# A nanobody against a Micrococcales AIG2-like protein, replacement by replacement

The surface covered by the nanobody combined helices, strands and loops, with hydrophobic side chains lying among acidic and polar ones. It belonged to a gamma-glutamylcyclotransferase AIG2-like domain-containing protein from Micrococcales.

Target sequence: MTRPEERHVERIFSFGTLQDPVVQASLFGRPLVARADSLHGWALRDIRIDDAEVVALSGLDMHPALVETGSTQDVVCGAILEVTPKELVDADVYERRTFHRISVVLESGTRAWAYVPSS

Starting nanobody: QVQLQESGGGLVQAGGSLRLSCKASGILLSSYLTTWYRQAPGKERELVALILPDGSTNTVDSVKGRFTISRDNVQNTVYLEMNNLKPEDTAVYYCNANRPFMGIRYWGQGTQVTVSS

Co-folded model of the target and the binder:
């Protein structure tokens, strides 16, 4: 049930395992409200990640990540997940500063946060 | 290159125990969310247990109290200890390492667990 809790809900666009309620419960202590949605103008591309622990361990550092393409033909399907402002801060900490969030507008018109590599 | 290699599967009688291992190369499992999934024939792959970078764990209700996930950071290996096994636990078990907010994920090839009645 949605409450009029002053409408301070943050939204994360997820295209990965964060969509699983067990993952959500483990990270946030609860399952999240979720809705299917899509992100246009972006694609999943392999990129180099400059995490020193990853590079030092493997010498291999290519990972799929969201990359802005500008083409409306490029679509990433996923879900909007509703989080609190505190949970959003926890998500930022979880990503270990190698990724940061940006605001995107999804196919539905909903604004959400998406995590992209830090440069 | 990143590789996850599962081992420890096999045939076991109901009530028995197995320990699955997921050894990683190319990544540090202590920096990833590591998850065991299983897939029985004709069924969807389902999450069984996970371990976070900070070492905290979660298991699904159907296996809670019977399965335990753990990590050895020196060996860069995640384990699934499976006790009191039941025929319904029969499946291919897959190790997965991921960063859930970024969609980065790696899969192992899977290891078969068969529990006979």
């Amino acid at each position: 049930m949605t409450r009029p809790e002053e409408r301070h809900v943050e939204r994360i666009f997820s295209f990965g395992t964060l969509q699983d309620p067990v993952v959500q419960a483990s990270l946030f202590g609860r399952p999240l409200v979720a809705r299917a949605d899509s992100l246009h103008g972006w694609a999943l591309r392999d990129i180099r990640i400059d995490d020193a622990e990853v590079v030092a361990l493997s010498g291999l550092d290519m990972h799929p990540a969201l990359v802005e393409t500008g083409s409306t033909q490029d679509v990433v399907c996923g879900a909007i997940l509703e989080v609190t402002p505190k949970e959003l801060v926890d998500a930022d900490v979880y990503e270990r500063r190698t990724f940061h969030r940006i605001s995107v507008v999804l196919e539905s018109g909903t604004r959400a946060w998406a995590y992209v590599p830090s440069s | 290159q990143v590789q996850l290699q599962e081992s420890g599967g096999g045939l076991v009688q109901a009530g028995g125990s197995l320990r699955l291992s997921c050894k990683a190369s190319g990544i540090l499992l202590s920096s990833y969310l590591t998850t065991w999934y299983r897939q029985a024939p004709g069924k969807e792959r389902e999450l069984v247990a996970l371990i976070l970078p900070d070492g905290s764990t979660n298991t699904v209700d159907s296996v809670k109290g019977r399965f335990t996930i753990s990590r050895d950071n020196v060996q860069n290996t995640v384990y699934l200890e499976m006790n009191n096994l039941k025929p319904e636990d029969t499946a291919v078990y897959y190790c997965n390492a991921n960063r859930p907010f970024m969609g980065i994920r790696y899969w192992g090839q899977g290891t078969q667990v068969t529990v006979s009645s």

All structures and binding effects here were computed, not measured. Numbering runs sequentially along each chain, without an antibody scheme. Each trial altered the best design so far, called the parent. Replaced residues belong to the binder, and their contact partners to the target.

## Trial 1: Leu52→Ile, Met102→Ser, Ile104→Val

In CDR2, Leu52 rested on target Leu27. In CDR3, Met102 touched Ala65, Phe99 and Tyr115, and Ile104 touched His63 and Pro64. The predicted binding verdict was favorable, making this the parent.

Ser102 hydrogen-bonded to Glu95 through backbone and side chain, Val104 met His63 and Phe99, and Ile52 made little contact. The polar bonds may have helped, though no replacement was tested alone.

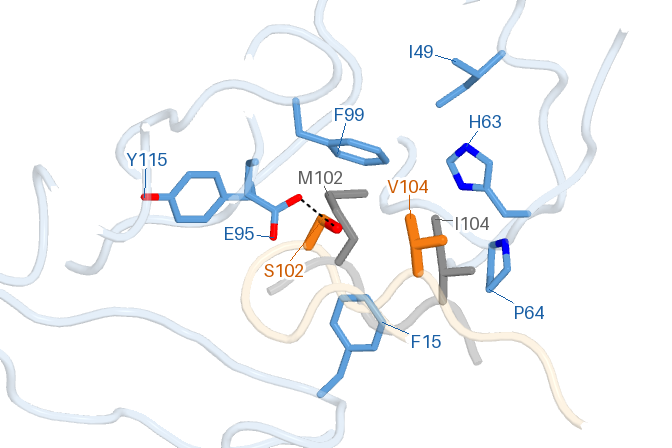
Met102→Ser and Ile104→Val near target His63, Glu95 and Phe99, with old side chains gray, new ones orange and target residues blue. Here and below, any dashes link polar atoms that lie close in one sampled model; only those that persist from model to model count as bonds in the text.

## Trial 2: Phe101→Leu

Phe101 in CDR3 filled a largely hydrophobic pocket including target Ile12, Leu18, Phe28 and Tyr115. The leucine form was predicted to perform better than the parent and was kept.

Leucine touched fewer residues, but binder Pro100 gained a backbone hydrogen bond to Leu18. The smaller side chain perhaps let the loop settle more closely.

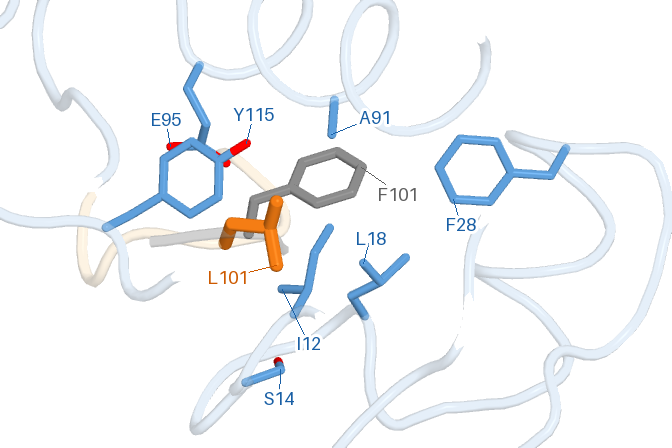
Phe101→Leu among target Ile12, Leu18, Glu95 and Tyr115.

## Trial 3: Gly26→Ala, Val104→His

Gly26 in CDR1 shared a backbone hydrogen bond with target Val55, while Val104 lay against His63 and Phe99. Modelled binding trailed the parent's by far.

The binder shifted, losing those contacts, and His104 met Leu44 and Pro64. Either lost glycine flexibility or the polar ring could have been responsible.

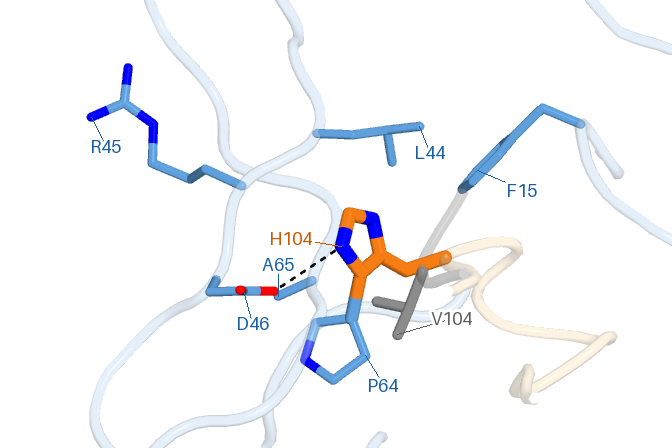
Val104→His near target Leu44 and Pro64, with the old binder laid onto the new pose.

## Trial 4: Gly26→Leu, Leu101→Phe, Val104→Pro

Gly26 bonded to target Val55, Leu101 occupied the pocket, and Val104 covered His63 and Phe99. For these three replacements, the computed verdict was unfavorable.

Leu26 moved to Ser58 and Pro104 only grazed Pro64. With phenylalanine restored, binder Pro100 lost its bond to Leu18, consistent with trial 2.

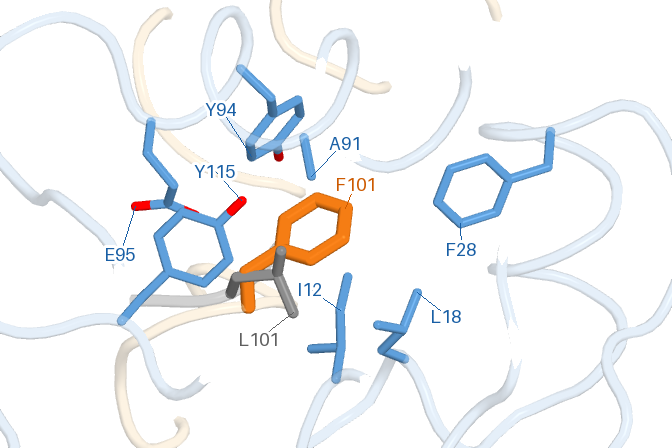
Leu101→Phe among target Ile12, Leu18, Phe28 and Tyr115.

## Trial 5: Asn58→Leu

Asn58 in CDR2 touched target Val22 and hydrogen-bonded to Ser26. The leucine form was predicted to perform far worse than the parent.

No reliable binding pose emerged. Leucine is similar in size but lacks the amide, suggesting that the hydrogen bond mattered.

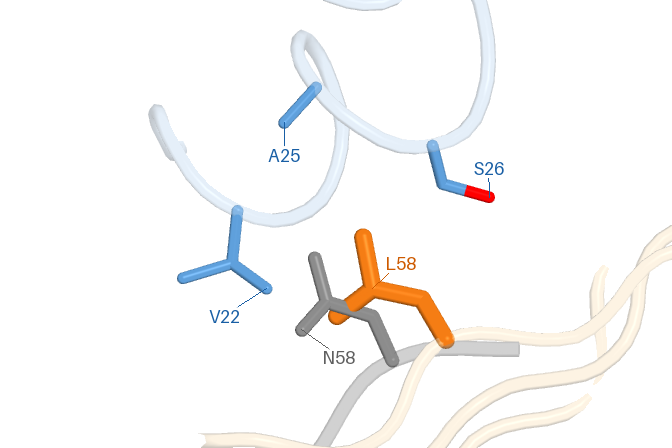
Asn58→Leu beside target Val22 and Ser26.

## Trial 6: Ile27→Glu

Ile27 in CDR1 leaned on target Val54. Expected binding by the glutamate variant fell behind the parent's.

Glu27 formed a salt bridge with Arg96 but also approached Asp51 and Glu53, and binder Ser31 lost its bond to Glu53. Repulsion probably outweighed the new attraction.

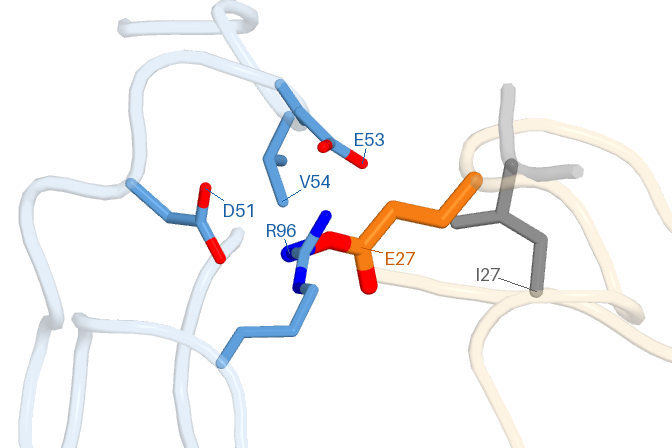
Ile27→Glu near target Asp51, Glu53, Val54 and Arg96.

## Trial 7: Pro53→Gln

Pro53 in CDR2 sat against target Tyr94. For glutamine, the predicted verdict was unfavorable.

Gln53 only brushed Tyr94 and Arg96. Proline's compact ring probably suited the aromatic surface better than a flexible polar chain.

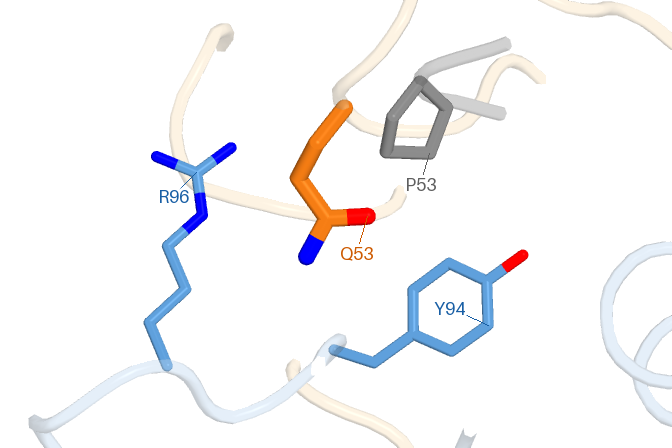
Pro53→Gln beside target Tyr94 and Arg96.

## Trial 8: Tyr32→Phe, Pro100→Phe, Val104→Ile

Tyr32 in CDR1 hydrogen-bonded to target Asp51. Pro100 bonded to the Thr17 and Leu18 backbone and touched Leu27 and Tyr94, while Val104 contacted His63 and Phe99. This form performed far worse than the parent in the prediction.

Ile104 kept valine's partners, but Phe32 lost the Asp51 bond and Phe100 the Thr17 bond, making the aromatic replacements likelier causes.

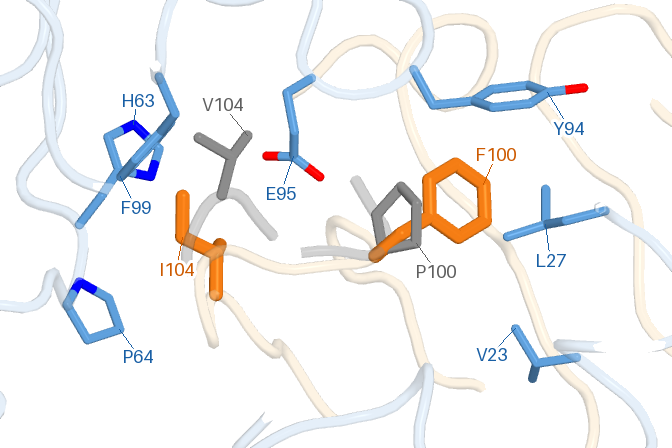
Pro100→Phe and Val104→Ile near target Leu27, His63, Tyr94 and Phe99.

## Trial 9: Ser31→Arg, Leu50→Thr, Gly103→Phe

Ser31 in CDR1 hydrogen-bonded to target Glu53 and Arg96. Leu50 in CDR2 covered Val22, Val23 and Ser26, and Gly103 in CDR3 bonded to Pro64's backbone. Computed binding lagged far behind the parent's.

In a shifted pose, Arg31 made little contact, Thr50 retained only Ser26, and Phe103 lost the backbone bond. Any of these losses could have contributed.

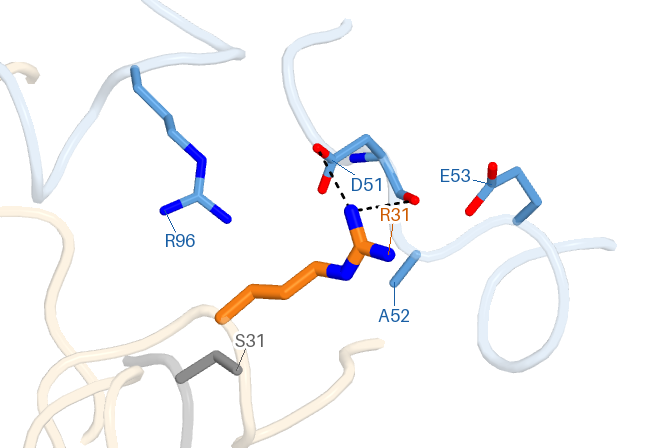
Ser31→Arg near target Asp51, Glu53 and Arg96.

## Trial 10: Pro100→Phe

Pro100, which lay against target Leu18, Leu27 and Tyr94, was replaced alone. The predicted verdict was strongly unfavorable.

The model could not place the binder confidently. Proline probably shaped the loop for backbone bonding, and its removal may explain much of trial 8.

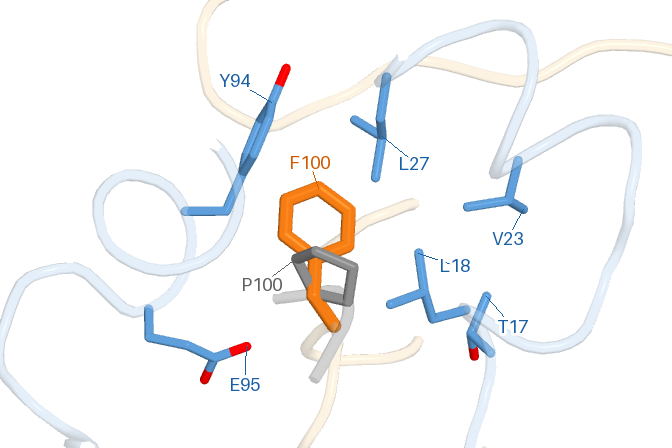
Pro100→Phe near target Thr17, Leu18, Leu27 and Tyr94.

## Trial 11: Leu33→Gly, Gly103→Ser

Leu33 in CDR1 touched target Leu27, and Gly103 bonded to Pro64. This form was expected to perform far worse than the parent.

No dependable pose resulted. Glycine removed a hydrophobic side chain, while serine may have strained the CDR3 backbone.

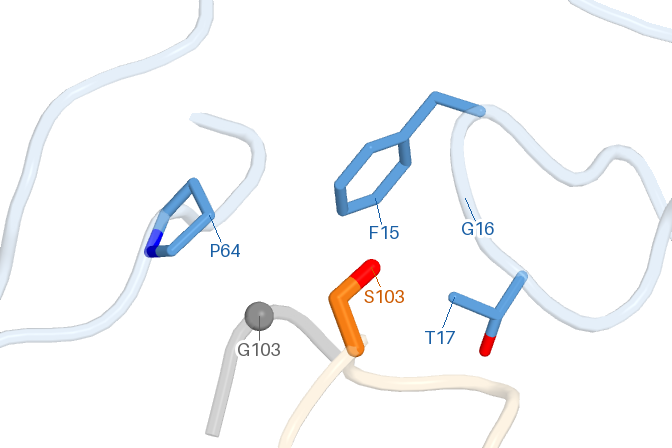
Gly103→Ser near target Phe15 and Pro64.

## Trial 12: Leu33→Ile, Arg99→Tyr

Leu33 contacted target Leu27. Arg99 in CDR3 formed a salt bridge with Asp51 but sat near the similarly charged Arg96. Predicted binding surpassed the parent's, and both replacements were carried forward.

Ile33 kept its contact. Tyr99 hydrogen-bonded to Asp51 and lay against Glu95, Arg96, Thr98 and target Phe99. Broader packing without charge repulsion plausibly helped, although tyrosine was not tested alone.

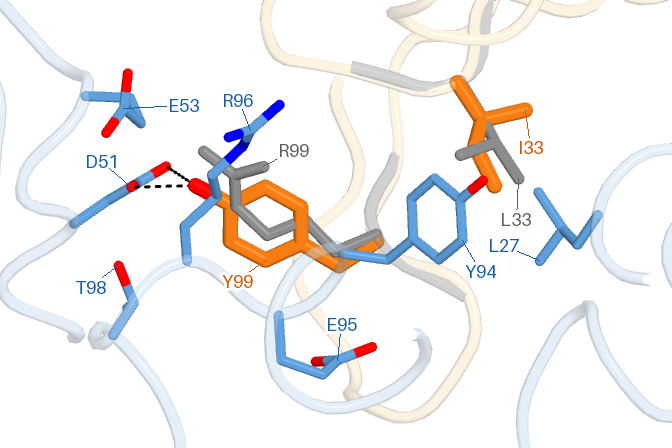
Arg99→Tyr and Leu33→Ile near target Leu27, Asp51, Glu95 and Arg96.

## Trial 13: Asn98→Ser, Tyr99→His, Ser102→Asn

These CDR3 residues hydrogen-bonded to target Thr17, Asp51 and Glu95, respectively. The computed verdict was strongly unfavorable.

The pose became uncertain. All three replacements remained polar, so altered reach may have mattered, but their effects could not be separated.

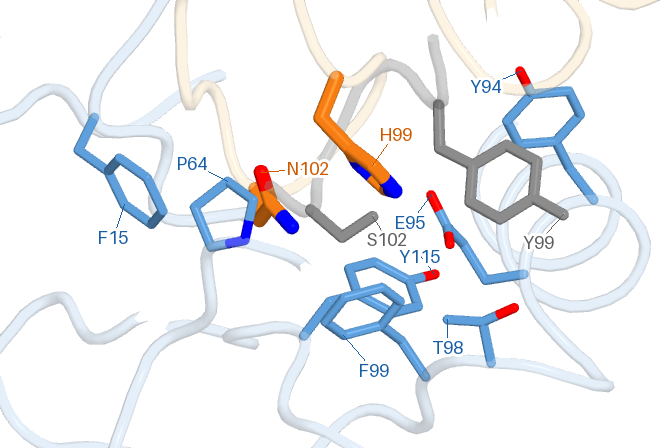
Tyr99→His and Ser102→Asn near target Glu95, Thr98 and Phe99.

## Trial 14: Ser31→Trp, Pro100→Ser, Leu101→Tyr

Ser31 bonded to target Glu53 and Arg96, Pro100 to Thr17 and Leu18, and Leu101 occupied the pocket. This form was modelled as performing far worse than the parent.

No convincing pose appeared. Lost proline rigidity or crowding by either aromatic ring could explain this.

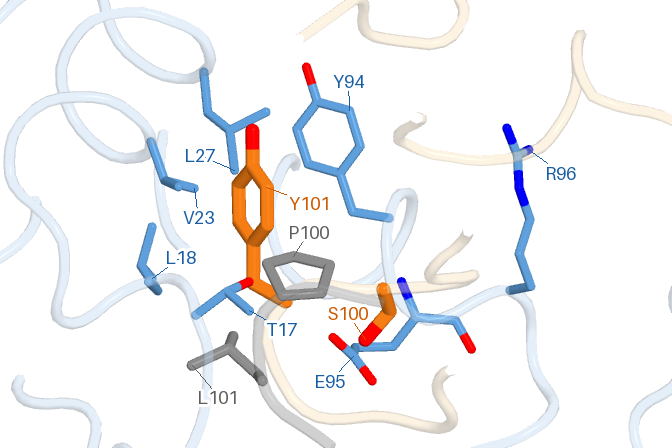
Leu101→Tyr and Pro100→Ser near target Leu18, Leu27 and Tyr94, with the variant laid onto the parent's pose.

## Trial 15: Tyr32→Arg, Gly103→Val

Tyr32 engaged target Asp51 and Glu53, while Gly103 bonded to Pro64. Predicted binding fell far short of the parent's.

The binder had no reliable placement. Arginine might have suited the acidic neighbors, so suspicion fell on branched valine at position 103, without proof.

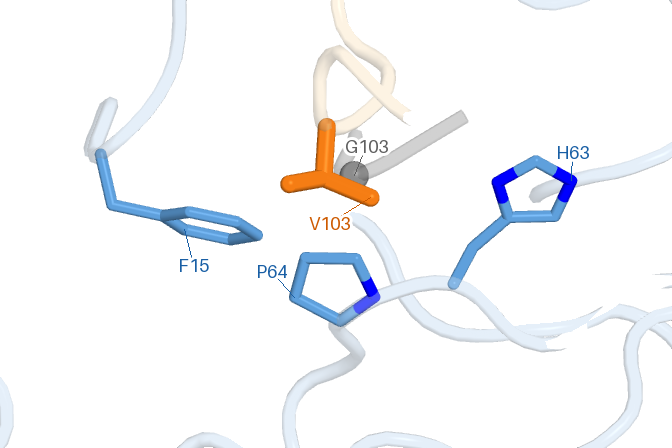
Gly103→Val near target Phe15, His63 and Pro64, with the variant laid onto the parent's pose.

## Trial 16: Ile33→Leu, Val104→Leu, Arg105→Ala

Ile33 touched target Leu27, Val104 touched His63 and Phe99, and Arg105 in CDR3 made a backbone hydrogen bond to His63. The predicted verdict was favorable, and this became the parent.

Leu33 additionally reached Tyr94 and Leu104 reached Ile49, while Ala105 only skimmed His63. Added hydrophobic contact may have outweighed lost hydrogen bonds, including those to Thr17.

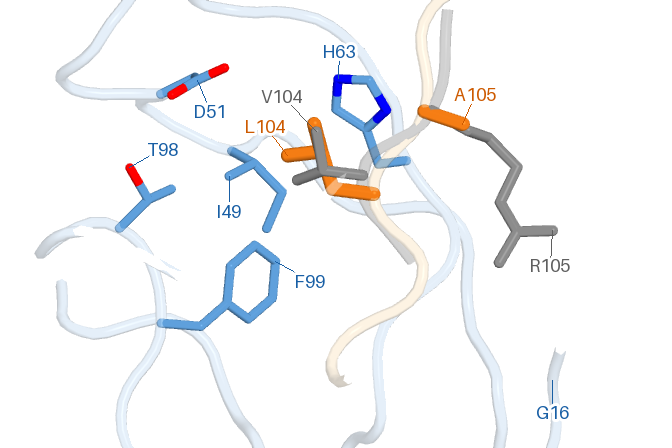
Val104→Leu and Arg105→Ala near target Ile49, His63 and Phe99.

## Trial 17: Ser31→Phe, Tyr32→Phe, Leu101→Phe

Ser31 bonded to target Glu53 and Arg96, Tyr32 to Asp51, and Leu101 sat in the pocket. This form was predicted to perform far worse than the parent.

Phe31 touched its neighbors without hydrogen bonding, Phe32 lacked a stable partner, and Phe101 regained its wider contacts. Losing both hydroxyls probably compounded the cost of the larger pocket residue.

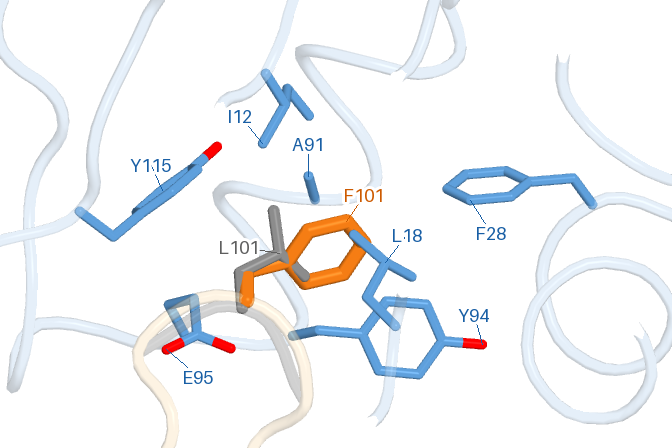
Leu101→Phe among target Ile12, Leu18, Phe28 and Tyr115.

## Trial 18: Tyr32→Glu, Ile52→His, Asn58→Thr

Tyr32 bonded to target Asp51, Ile52 grazed Ser26, Leu27 and Tyr94, and Asn58 bonded to Ser26. Computed binding trailed the parent's by a wide margin.

The pose moved. His52 gained hydrogen bonds to Ser26 and Tyr94, but Thr58 lost its bond and Glu32 approached Asp61. Repulsion and the lost anchors probably dominated.

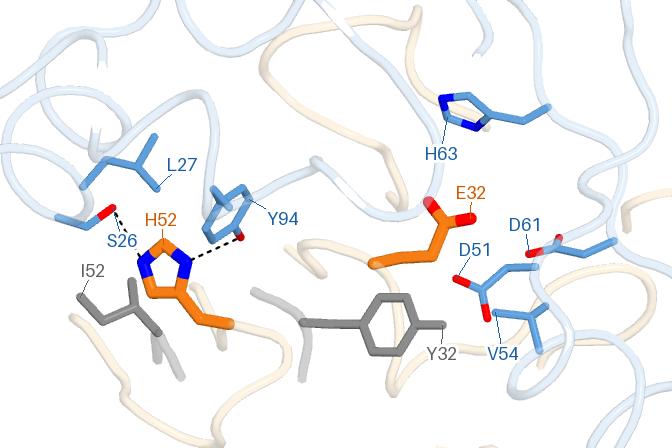
Ile52→His and Tyr32→Glu near target Ser26, Asp61 and Tyr94.

## The resulting design

Trial 16 gave the best design, with a confidently modelled interface and predicted binding far better than the start's. It carried Leu52→Ile, Arg99→Tyr, Phe101→Leu, Met102→Ser, Ile104→Leu and Arg105→Ala.

Final nanobody: QVQLQESGGGLVQAGGSLRLSCKASGILLSSYLTTWYRQAPGKERELVALIIPDGSTNTVDSVKGRFTISRDNVQNTVYLEMNNLKPEDTAVYYCNANYPLSGLAYWGQGTQVTVSS

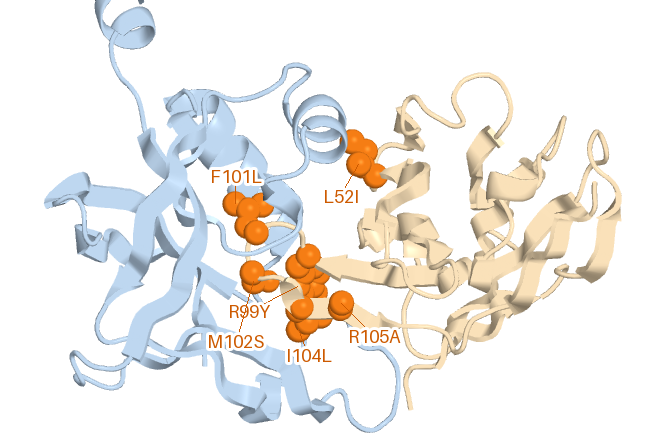
The final complex, with target pale blue, binder pale orange and side chains differing from the start as orange spheres.

## What this target wants

Single replacements gave the clearest evidence. The predictions favored binder Leu101 over phenylalanine in the pocket, Pro100 and Pro53 against target Tyr94, an amide at 58 for target Ser26, and hydrophobic Ile27 on target Val54.

Combined replacements more tentatively favored hydroxyls on binder Ser31, Tyr32, Tyr99 and Ser102, facing target Glu53, Asp51 and Glu95. They also favored aliphatic side chains at binder positions 33, 50 and 104, and glycine at 26 and 103 for backbone bonding.

The predictions disfavored acidic CDR1 residues near the target's carboxylates, aromatic rings at 100 or 101, and bulk in place of Ser31 or Gly103.